Side-chain swaps in a minibinder against VacJ

The target is VacJ, with the sequence: MYFVDRSVAVIKPKEPFLNWLNNVPGNDTDLTLDSLRADCTVILLPEFTDPEEGVSRIDDMADQLFKIELASWYEDEALWPTDRSLKAFWEWFDVEIHSTVLDSVDEDIHNYPAAEL

The starting design is a 93-residue minibinder: ETLEEYGRRRAAEALAPLAERHPEVVEEVLEILDDGVEELIDKGTVNFREVWRRLKEAAAGIGPEDAQELLEKALIEFHIIKKRVRKERAKQQ

Predicted complex (target, then binder):
Amino acid sequence: MYFVDRSVAVIKPKEPFLNWLNNVPGNDTDLTLDSLRADCTVILLPEFTDPEEGVSRIDDMADQLFKIELASWYEDEALWPTDRSLKAFWEWFDVEIHSTVLDSVDEDIHNYPAAEL
Amino acid sequence: ETLEEYGRRRAAEALAPLAERHPEVVEEVLEILDDGVEELIDKGTVNFREVWRRLKEAAAGIGPEDAQELLEKALIEFHIIKKRVRKERAKQQ
């Protein structure tokens, strides 16, 4: 087991995201919150010991995170909510932040640009 | 395992309980998802509204509780599969 110089955030959609997704015009689905959370996005962050530092970093990327989650379902931005303020982000997502990460692999993490996000 | 094989296997495993009650409907759903995965791999995008339309048609003949379970599982699996395909395409850039 290896420590890494990263902390993590788990981006968990909340009821407002679910309601948007189920009510996209012309595509009425009936998903549940549990099914929507089956495979949440995890973000690596610079290592921190104080959770407030983690929250501050999420605040700085909230618009980008919001767009990533919306685009994973619908790439057409005309379908996205217009209010993507910081306040809306925290209403739409429950962000679970953890300071310690263990890597079970004795190799460097490889990064690949996610240019389309 | 290829991305197409991964997608088919993942979807088939999720839908296995329904396949006992609705084998022909589940097979049709798996073909619909295969087509969507192939389009995403080949073109980098997929017409999600068309996928959904076909899924609703396939589920129209079964009871409402089974239709809800089928559609929810198919959509969620397709979403997970899409994320994997996009990740693998990023590795090729």
């Amino acid at each position: 087991m290896y420590f890494v110089d990263r902390s993590v955030a788990v981006i968990k959609p909340k009821e407002p995201f679910l309601n948007w997704l189920n009510n996209v015009p012309g595509n009425d689905t009936d998903l549940t919150l549990d099914s929507l959370r089956a495979d949440c996005t995890v973000i690596l962050l610079p290592e921190f010991t104080d959770p407030e530092e983690g929250v501050s970093r999420i605040d700085d990327m909230a618009d980008q995170l919001f767009k990533i989650e919306l685009a994973s379902w619908y790439e057409d931005e005309a379908l996205w909510p217009t209010d993507r303020s910081l306040k809306a982000f925290w209403e739409w997502f429950d962000v679970e932040i953890h300071s310690t990460v263990l890597d079970s692999v004795d190799e460097d993490i490889h990064n690949y640009p996610a240019a389309e996000l | 395992e290829t991305l197409e094989e991964y997608g088919r296997r993942r979807a088939a495993e999720a839908l296995a309980p329904l396949a006992e009650r609705h084998p022909e409907v589940v097979e049709e759903v798996l073909e619909i998802l295969d087509d969507g995965v192939e389009e995403l791999i080949d073109k980098g995008t997929v017409n999600f509204r068309e996928v959904w339309r076909r899924l609703k048609e396939a589920a129209a003949g079964i009871g409402p509780e089974d239709a809800q379970e089928l559609l929810e599982k198919a959509l969620i699996e397709f979403h997970i599969i899409k994320k994997r395909v996009r990740k693998e395409r990023a590795k090729q850039q």

All structures and binding outcomes here are computed predictions, and none comes from an assay.

Round 1 swaps R to Q at position 49, in the binder's third helix, where the arginine hydrogen-bonds to the backbone of target P25. With this swap, interaction with the target is predicted to be favoured, and Q49 is carried forward. The glutamine gives up that bond and only grazes target N27. The contacts do not explain the gain, though a long, positively charged side chain may be a poor match for this target loop.

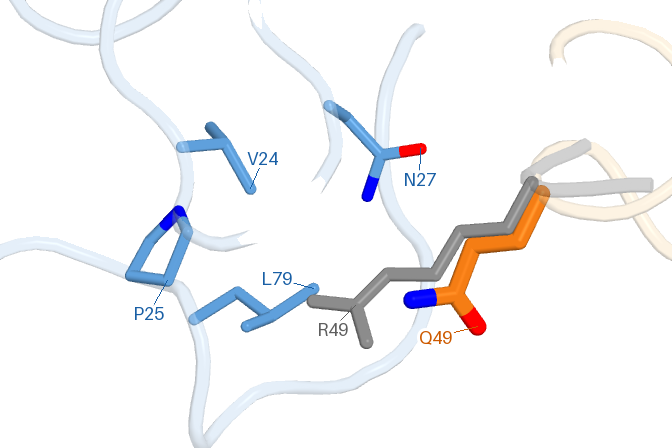
R to Q at position 49, with the old side chain in gray, the new one in orange and target V24, P25, N27 and L79 in blue. The close-ups each come from a single predicted structure, whose polar contacts are dashed; only those that persist from model to model count as bonds in the text.

Round 2 swaps H to Y at position 79, in the binder's fourth helix. The histidine rests against target S72 and W73 and hydrogen-bonds to both. Relative to the best design so far, predicted binding deteriorates sharply, so H79 stays. Tyrosine still lies against both residues but bonds to neither. Binder K82 gains a hydrogen bond to the target W73 backbone, while binder T45 and R89 lose their links to target E75 and E116. The larger ring probably cannot place a polar group where histidine does.

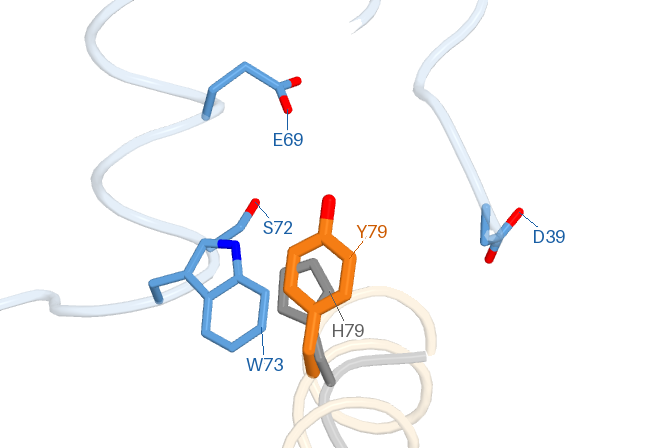
H to Y at position 79, beside target D39, E69, S72 and W73.

Round 3 swaps E to R at position 13, a site in the binder's first helix with no lasting target contact. The swap is predicted to be a wash and is not kept. Arginine does not reach the target either, which probably explains why reversing the charge matters little.

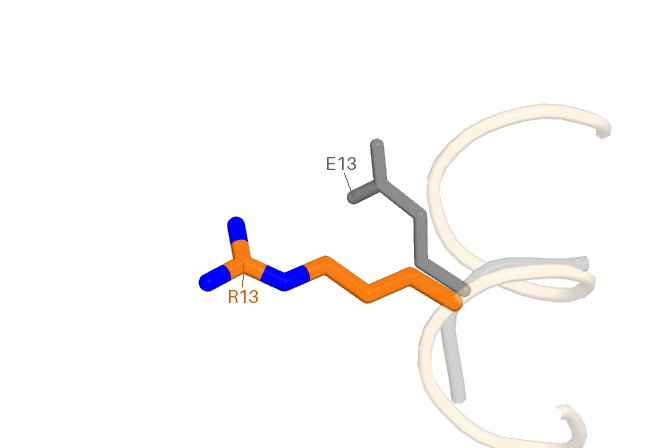
E to R at position 13, with no target residue near enough to be drawn.

Round 4 swaps I to V at position 76, where the binder's fourth helix sits against target L31, S35 and W73. The modelled binder is no more or less sticky toward the target, and I76 stays. Valine, one carbon smaller, keeps only the S35 contact, suggesting that isoleucine's extra reach adds little.

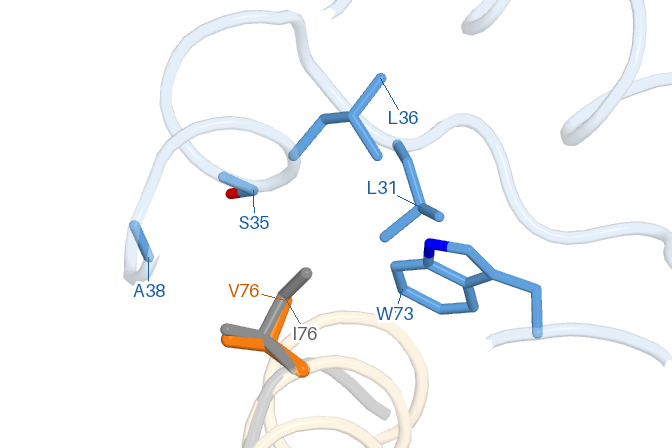
I to V at position 76, among target L31, S35, L36 and W73.

Round 5 swaps R to K at position 89, late in the binder's fourth helix, where the arginine forms a salt bridge with target E116. The variant is expected to bind about as well as the best design so far and is set aside. Lysine keeps the charge but has no stable target contact, so the bridge appears dispensable.

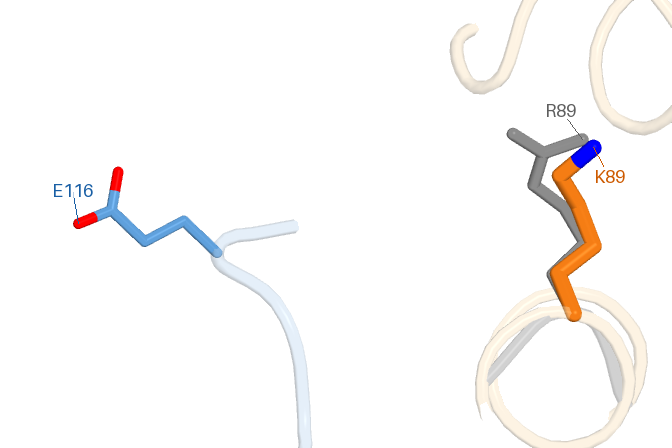
R to K at position 89, near target E116.

Round 6 swaps R to I at position 89, replacing the partner of target E116 with a branched hydrophobic residue. Interaction with the target is predicted to be unaffected, and R89 stays. Isoleucine makes no lasting contact. Elsewhere, binder F48 gains contact with target W73 and binder H79 loses a hydrogen bond to target S72. Even the positive charge seems unnecessary at position 89.

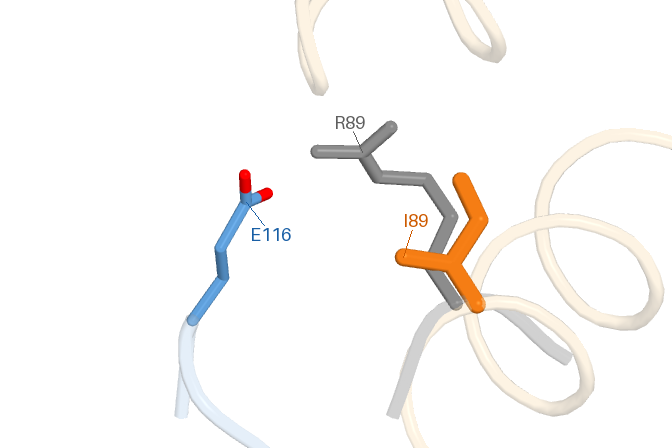
R to I at position 89, near target E116.

Round 7 swaps I to N at position 80, in the binder's fourth helix, where the isoleucine leans on target D39. Against the best design so far, computed binding deteriorates, and I80 is retained. Asparagine hardly reaches D39, and binder K83 loses its salt bridge to that residue. New contacts from binder E72, K82 and R86 do not make up the difference. A nonpolar side chain here may hold the aspartate in place for the bridge, and asparagine is also a poor helix former.

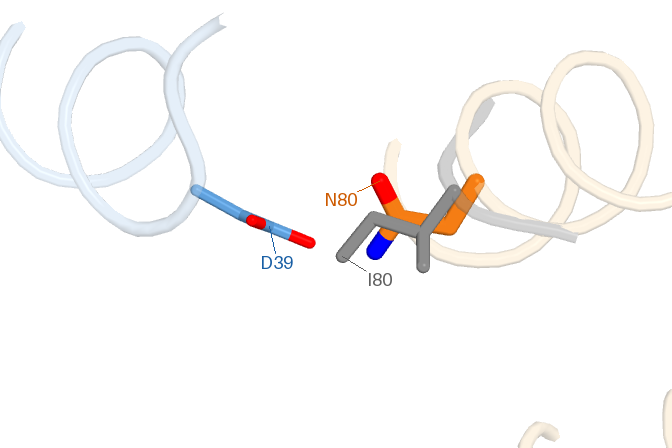
I to N at position 80, beside target D39.

Round 8 swaps H to I at position 79, replacing the ring that contacts and hydrogen-bonds to target S72 and W73. The prediction is a large setback, and the swap is dropped. Isoleucine touches only W73 and has no side-chain group able to hydrogen-bond. Binder K82 and K83 pick up contacts, but binder T45 loses its bond to target E75, and the salt bridges to target D39 and E116 break. Since an aromatic and an aliphatic replacement both fare badly, histidine's polar bonds are probably what this site needs.

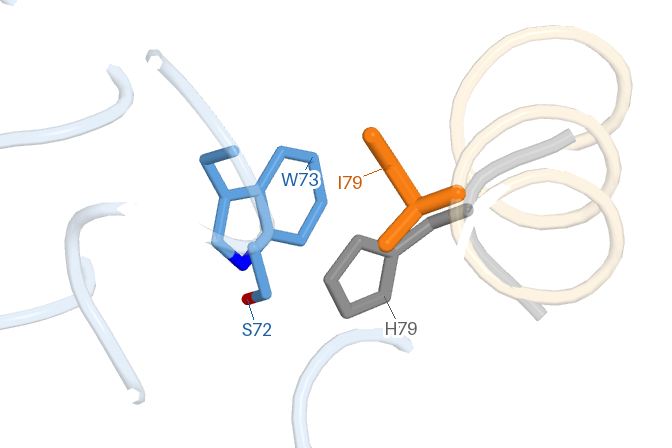
H to I at position 79, beside target S72 and W73.

Round 9 swaps Q to V at position 49, where the binder's glutamine just brushes target N27. In the model this leaves the binder about as sticky as before, and Q49 stays. Valine has no persistent target contact. This supports the idea that the gain in round 1 comes from removing arginine more than from anything particular to glutamine.

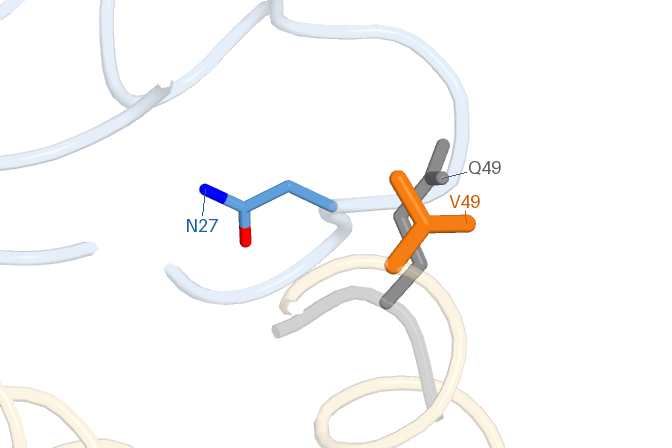
Q to V at position 49, near target N27.

Round 10 swaps R to Y at position 86, in the binder's fourth helix, where the arginine forms a salt bridge with target E75. The variant is predicted to bind about as avidly as the best design so far and is not adopted. Tyrosine hydrogen-bonds to the same glutamate, so a charge pair does not seem to be required.

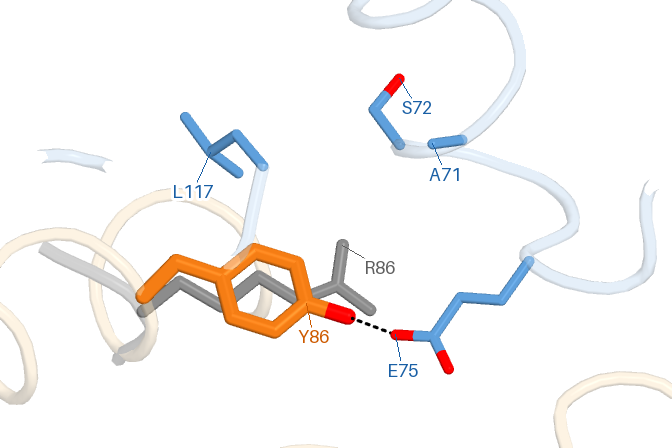
R to Y at position 86, with target A71, S72, E75 and L117.

Round 11 swaps R to H at position 89, again replacing the arginine paired with target E116. The computed interaction is essentially unaffected, and R89 remains. Like lysine and isoleucine, histidine finds no stable partner on the target. Salt bridges open to water often contribute little, which may be the case here.

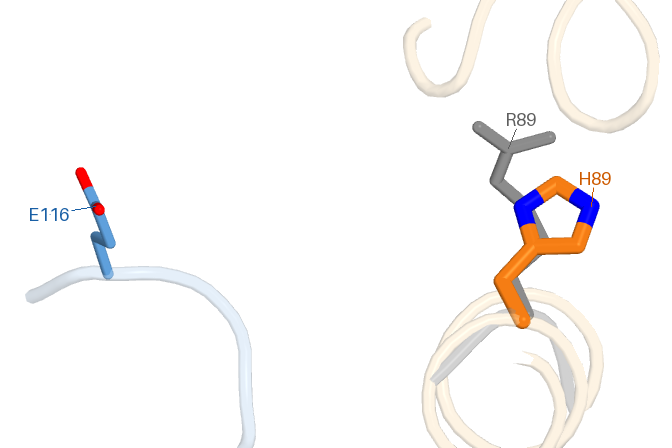
R to H at position 89, near target E116.

Round 12 swaps F to L at position 48, in the binder's third helix, where the phenylalanine lies against target Y74. Relative to the best design so far, predicted binding improves, and L48 is carried forward with Q49. Leucine contacts both target W73 and Y74, and binder Q49 gains a hydrogen bond to the target P25 backbone. The smaller, branched side chain may fit this aromatic pair better than a rigid ring does. Binder K82 also bonds to the target W73 backbone, but that bond appears in neutral and poorer variants too.

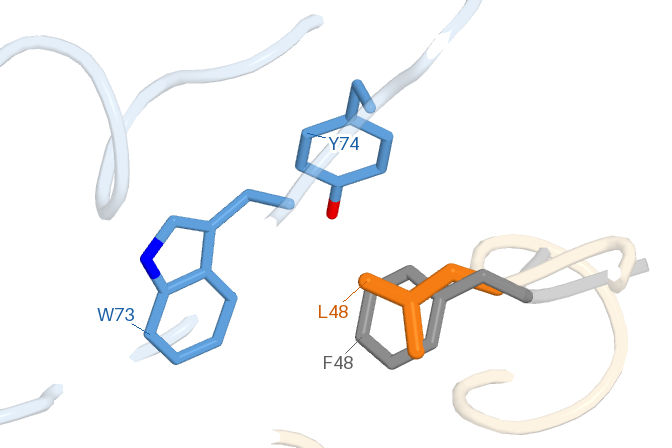
F to L at position 48, beside target W73 and Y74.

Round 13 swaps I to V at position 80, shortening the binder side chain that rests on target D39. The model calls it a wash, and I80 stays. Valine keeps the D39 contact. Set beside the asparagine result, this suggests that nonpolar character matters more here than exact length.

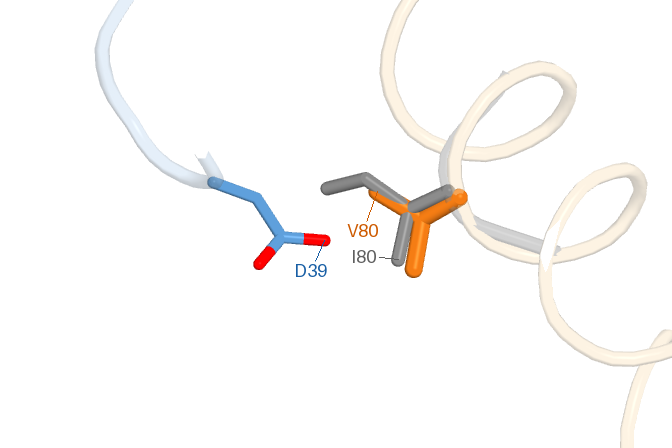
I to V at position 80, beside target D39.

Round 14 swaps W to V at position 52, in the binder's third helix, where the tryptophan presses against target loop residues N27 and T29. The swap is predicted to make the binder stickier toward the target, and V52 joins L48 and Q49. Valine touches only N27, and binder K56 gains a hydrogen bond to the backbone of target D28. Binder Q68 and L75 lose their packing against target D30 and T29, respectively. Removing the bulky ring may let this polar loop settle more comfortably along the helix, despite the lost contacts.

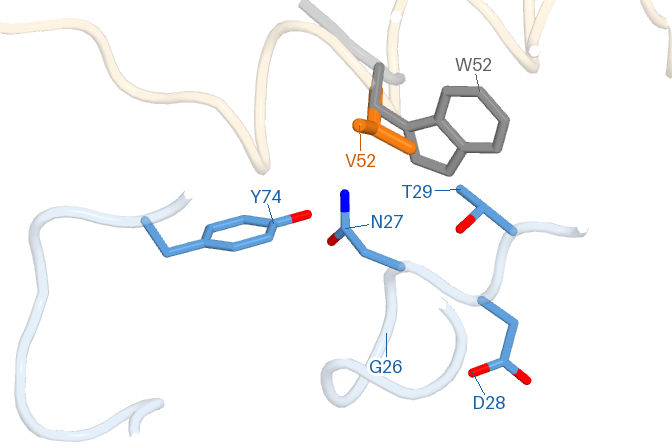
W to V at position 52, with target G26, N27, D28, T29 and Y74.

Round 15 swaps R to S at position 86. In the best design so far, this arginine pairs with target E75 and hydrogen-bonds to the backbone of target A71. The variant is expected to bind about equally well and is not kept. Serine holds neither contact, which implies that neither contributes much.

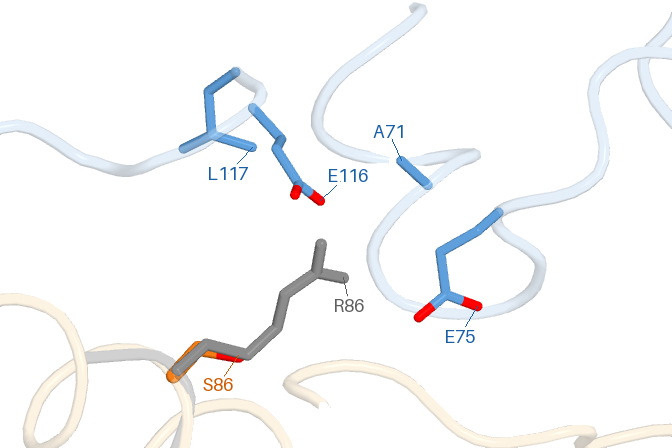
R to S at position 86, with target A71, E75, E116 and L117.

Round 16 swaps R to H at position 89, now with binder L48 and V52 in place and the arginine still bridging to target E116. Predicted interaction is again unaffected, and R89 stays. Histidine makes no lasting contact, and binder K82, R86 and Q93 lose links to target E75, A71 and E116, respectively. These polar contacts seem to come and go at little cost.

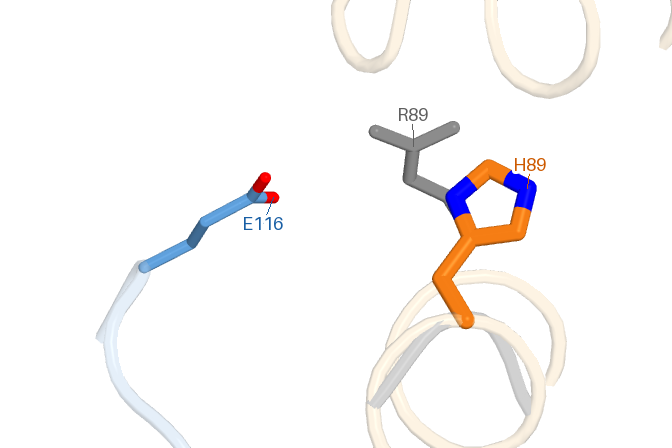
R to H at position 89, shown with target E116.

Round 17 swaps R to K at position 86, where the arginine engages target E75 and the backbone of target A71. Compared with the best design so far, computed binding is about unchanged, and R86 is retained. Lysine keeps the salt bridge but not the backbone bond. Binder K82 loses its own bridge to E75, while binder Q68 regains its packing against target D30. Like tyrosine and serine, lysine points to a tolerant position.

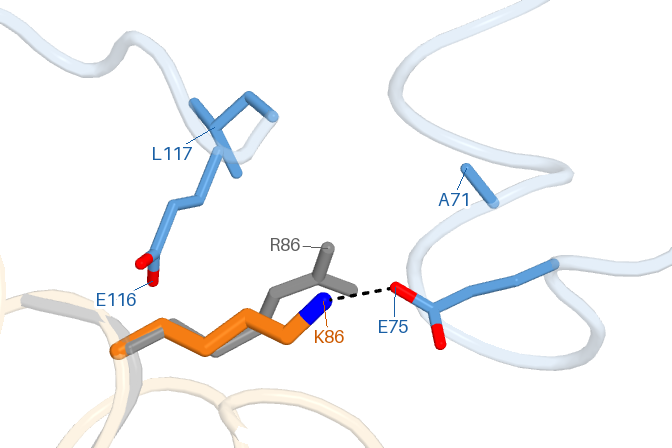
R to K at position 86, with target A71, E75, E116 and L117.

The best design overall comes from round 14 and combines F to L at position 48, R to Q at position 49 and W to V at position 52. It is predicted to bind far better than the starting design, and its interface is modelled with confidence.

Its sequence is: ETLEEYGRRRAAEALAPLAERHPEVVEEVLEILDDGVEELIDKGTVNLQEVVRRLKEAAAGIGPEDAQELLEKALIEFHIIKKRVRKERAKQQ

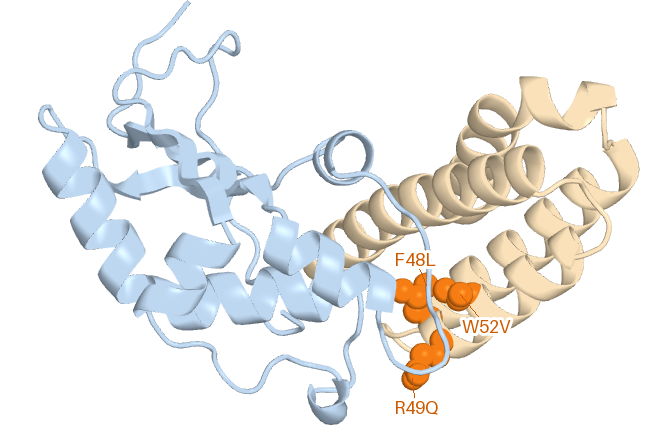
The whole final complex, with the target in pale blue, the binder in pale orange and the side chains that differ from the start as orange spheres.

Against VacJ, the predictions most strongly favour histidine at binder position 79, where it both packs against and hydrogen-bonds to target S72 and W73. Next to it, they favour a branched nonpolar residue, I or V, at position 80, resting on target D39 while binder K83 forms a salt bridge to the same aspartate. Binder Q68, E72 and L75 meet the target between D30 and S35, and binder T45 bonds to target E75, but these four and K83 are never swapped, so their importance is untested. Binder position 76 accepts I or V.

On the binder's third helix, the predictions favour modest side chains: leucine at 48 against target W73 and Y74, an uncharged Q or V at 49, and valine at 52 beside target N27. Binder positions 86 and 89 tolerate every replacement tried, despite their salt bridges. The choices to avoid, by these predictions, are tyrosine or isoleucine at 79, asparagine at 80, and the bulkier F48, R49 and W52 facing the target's loops.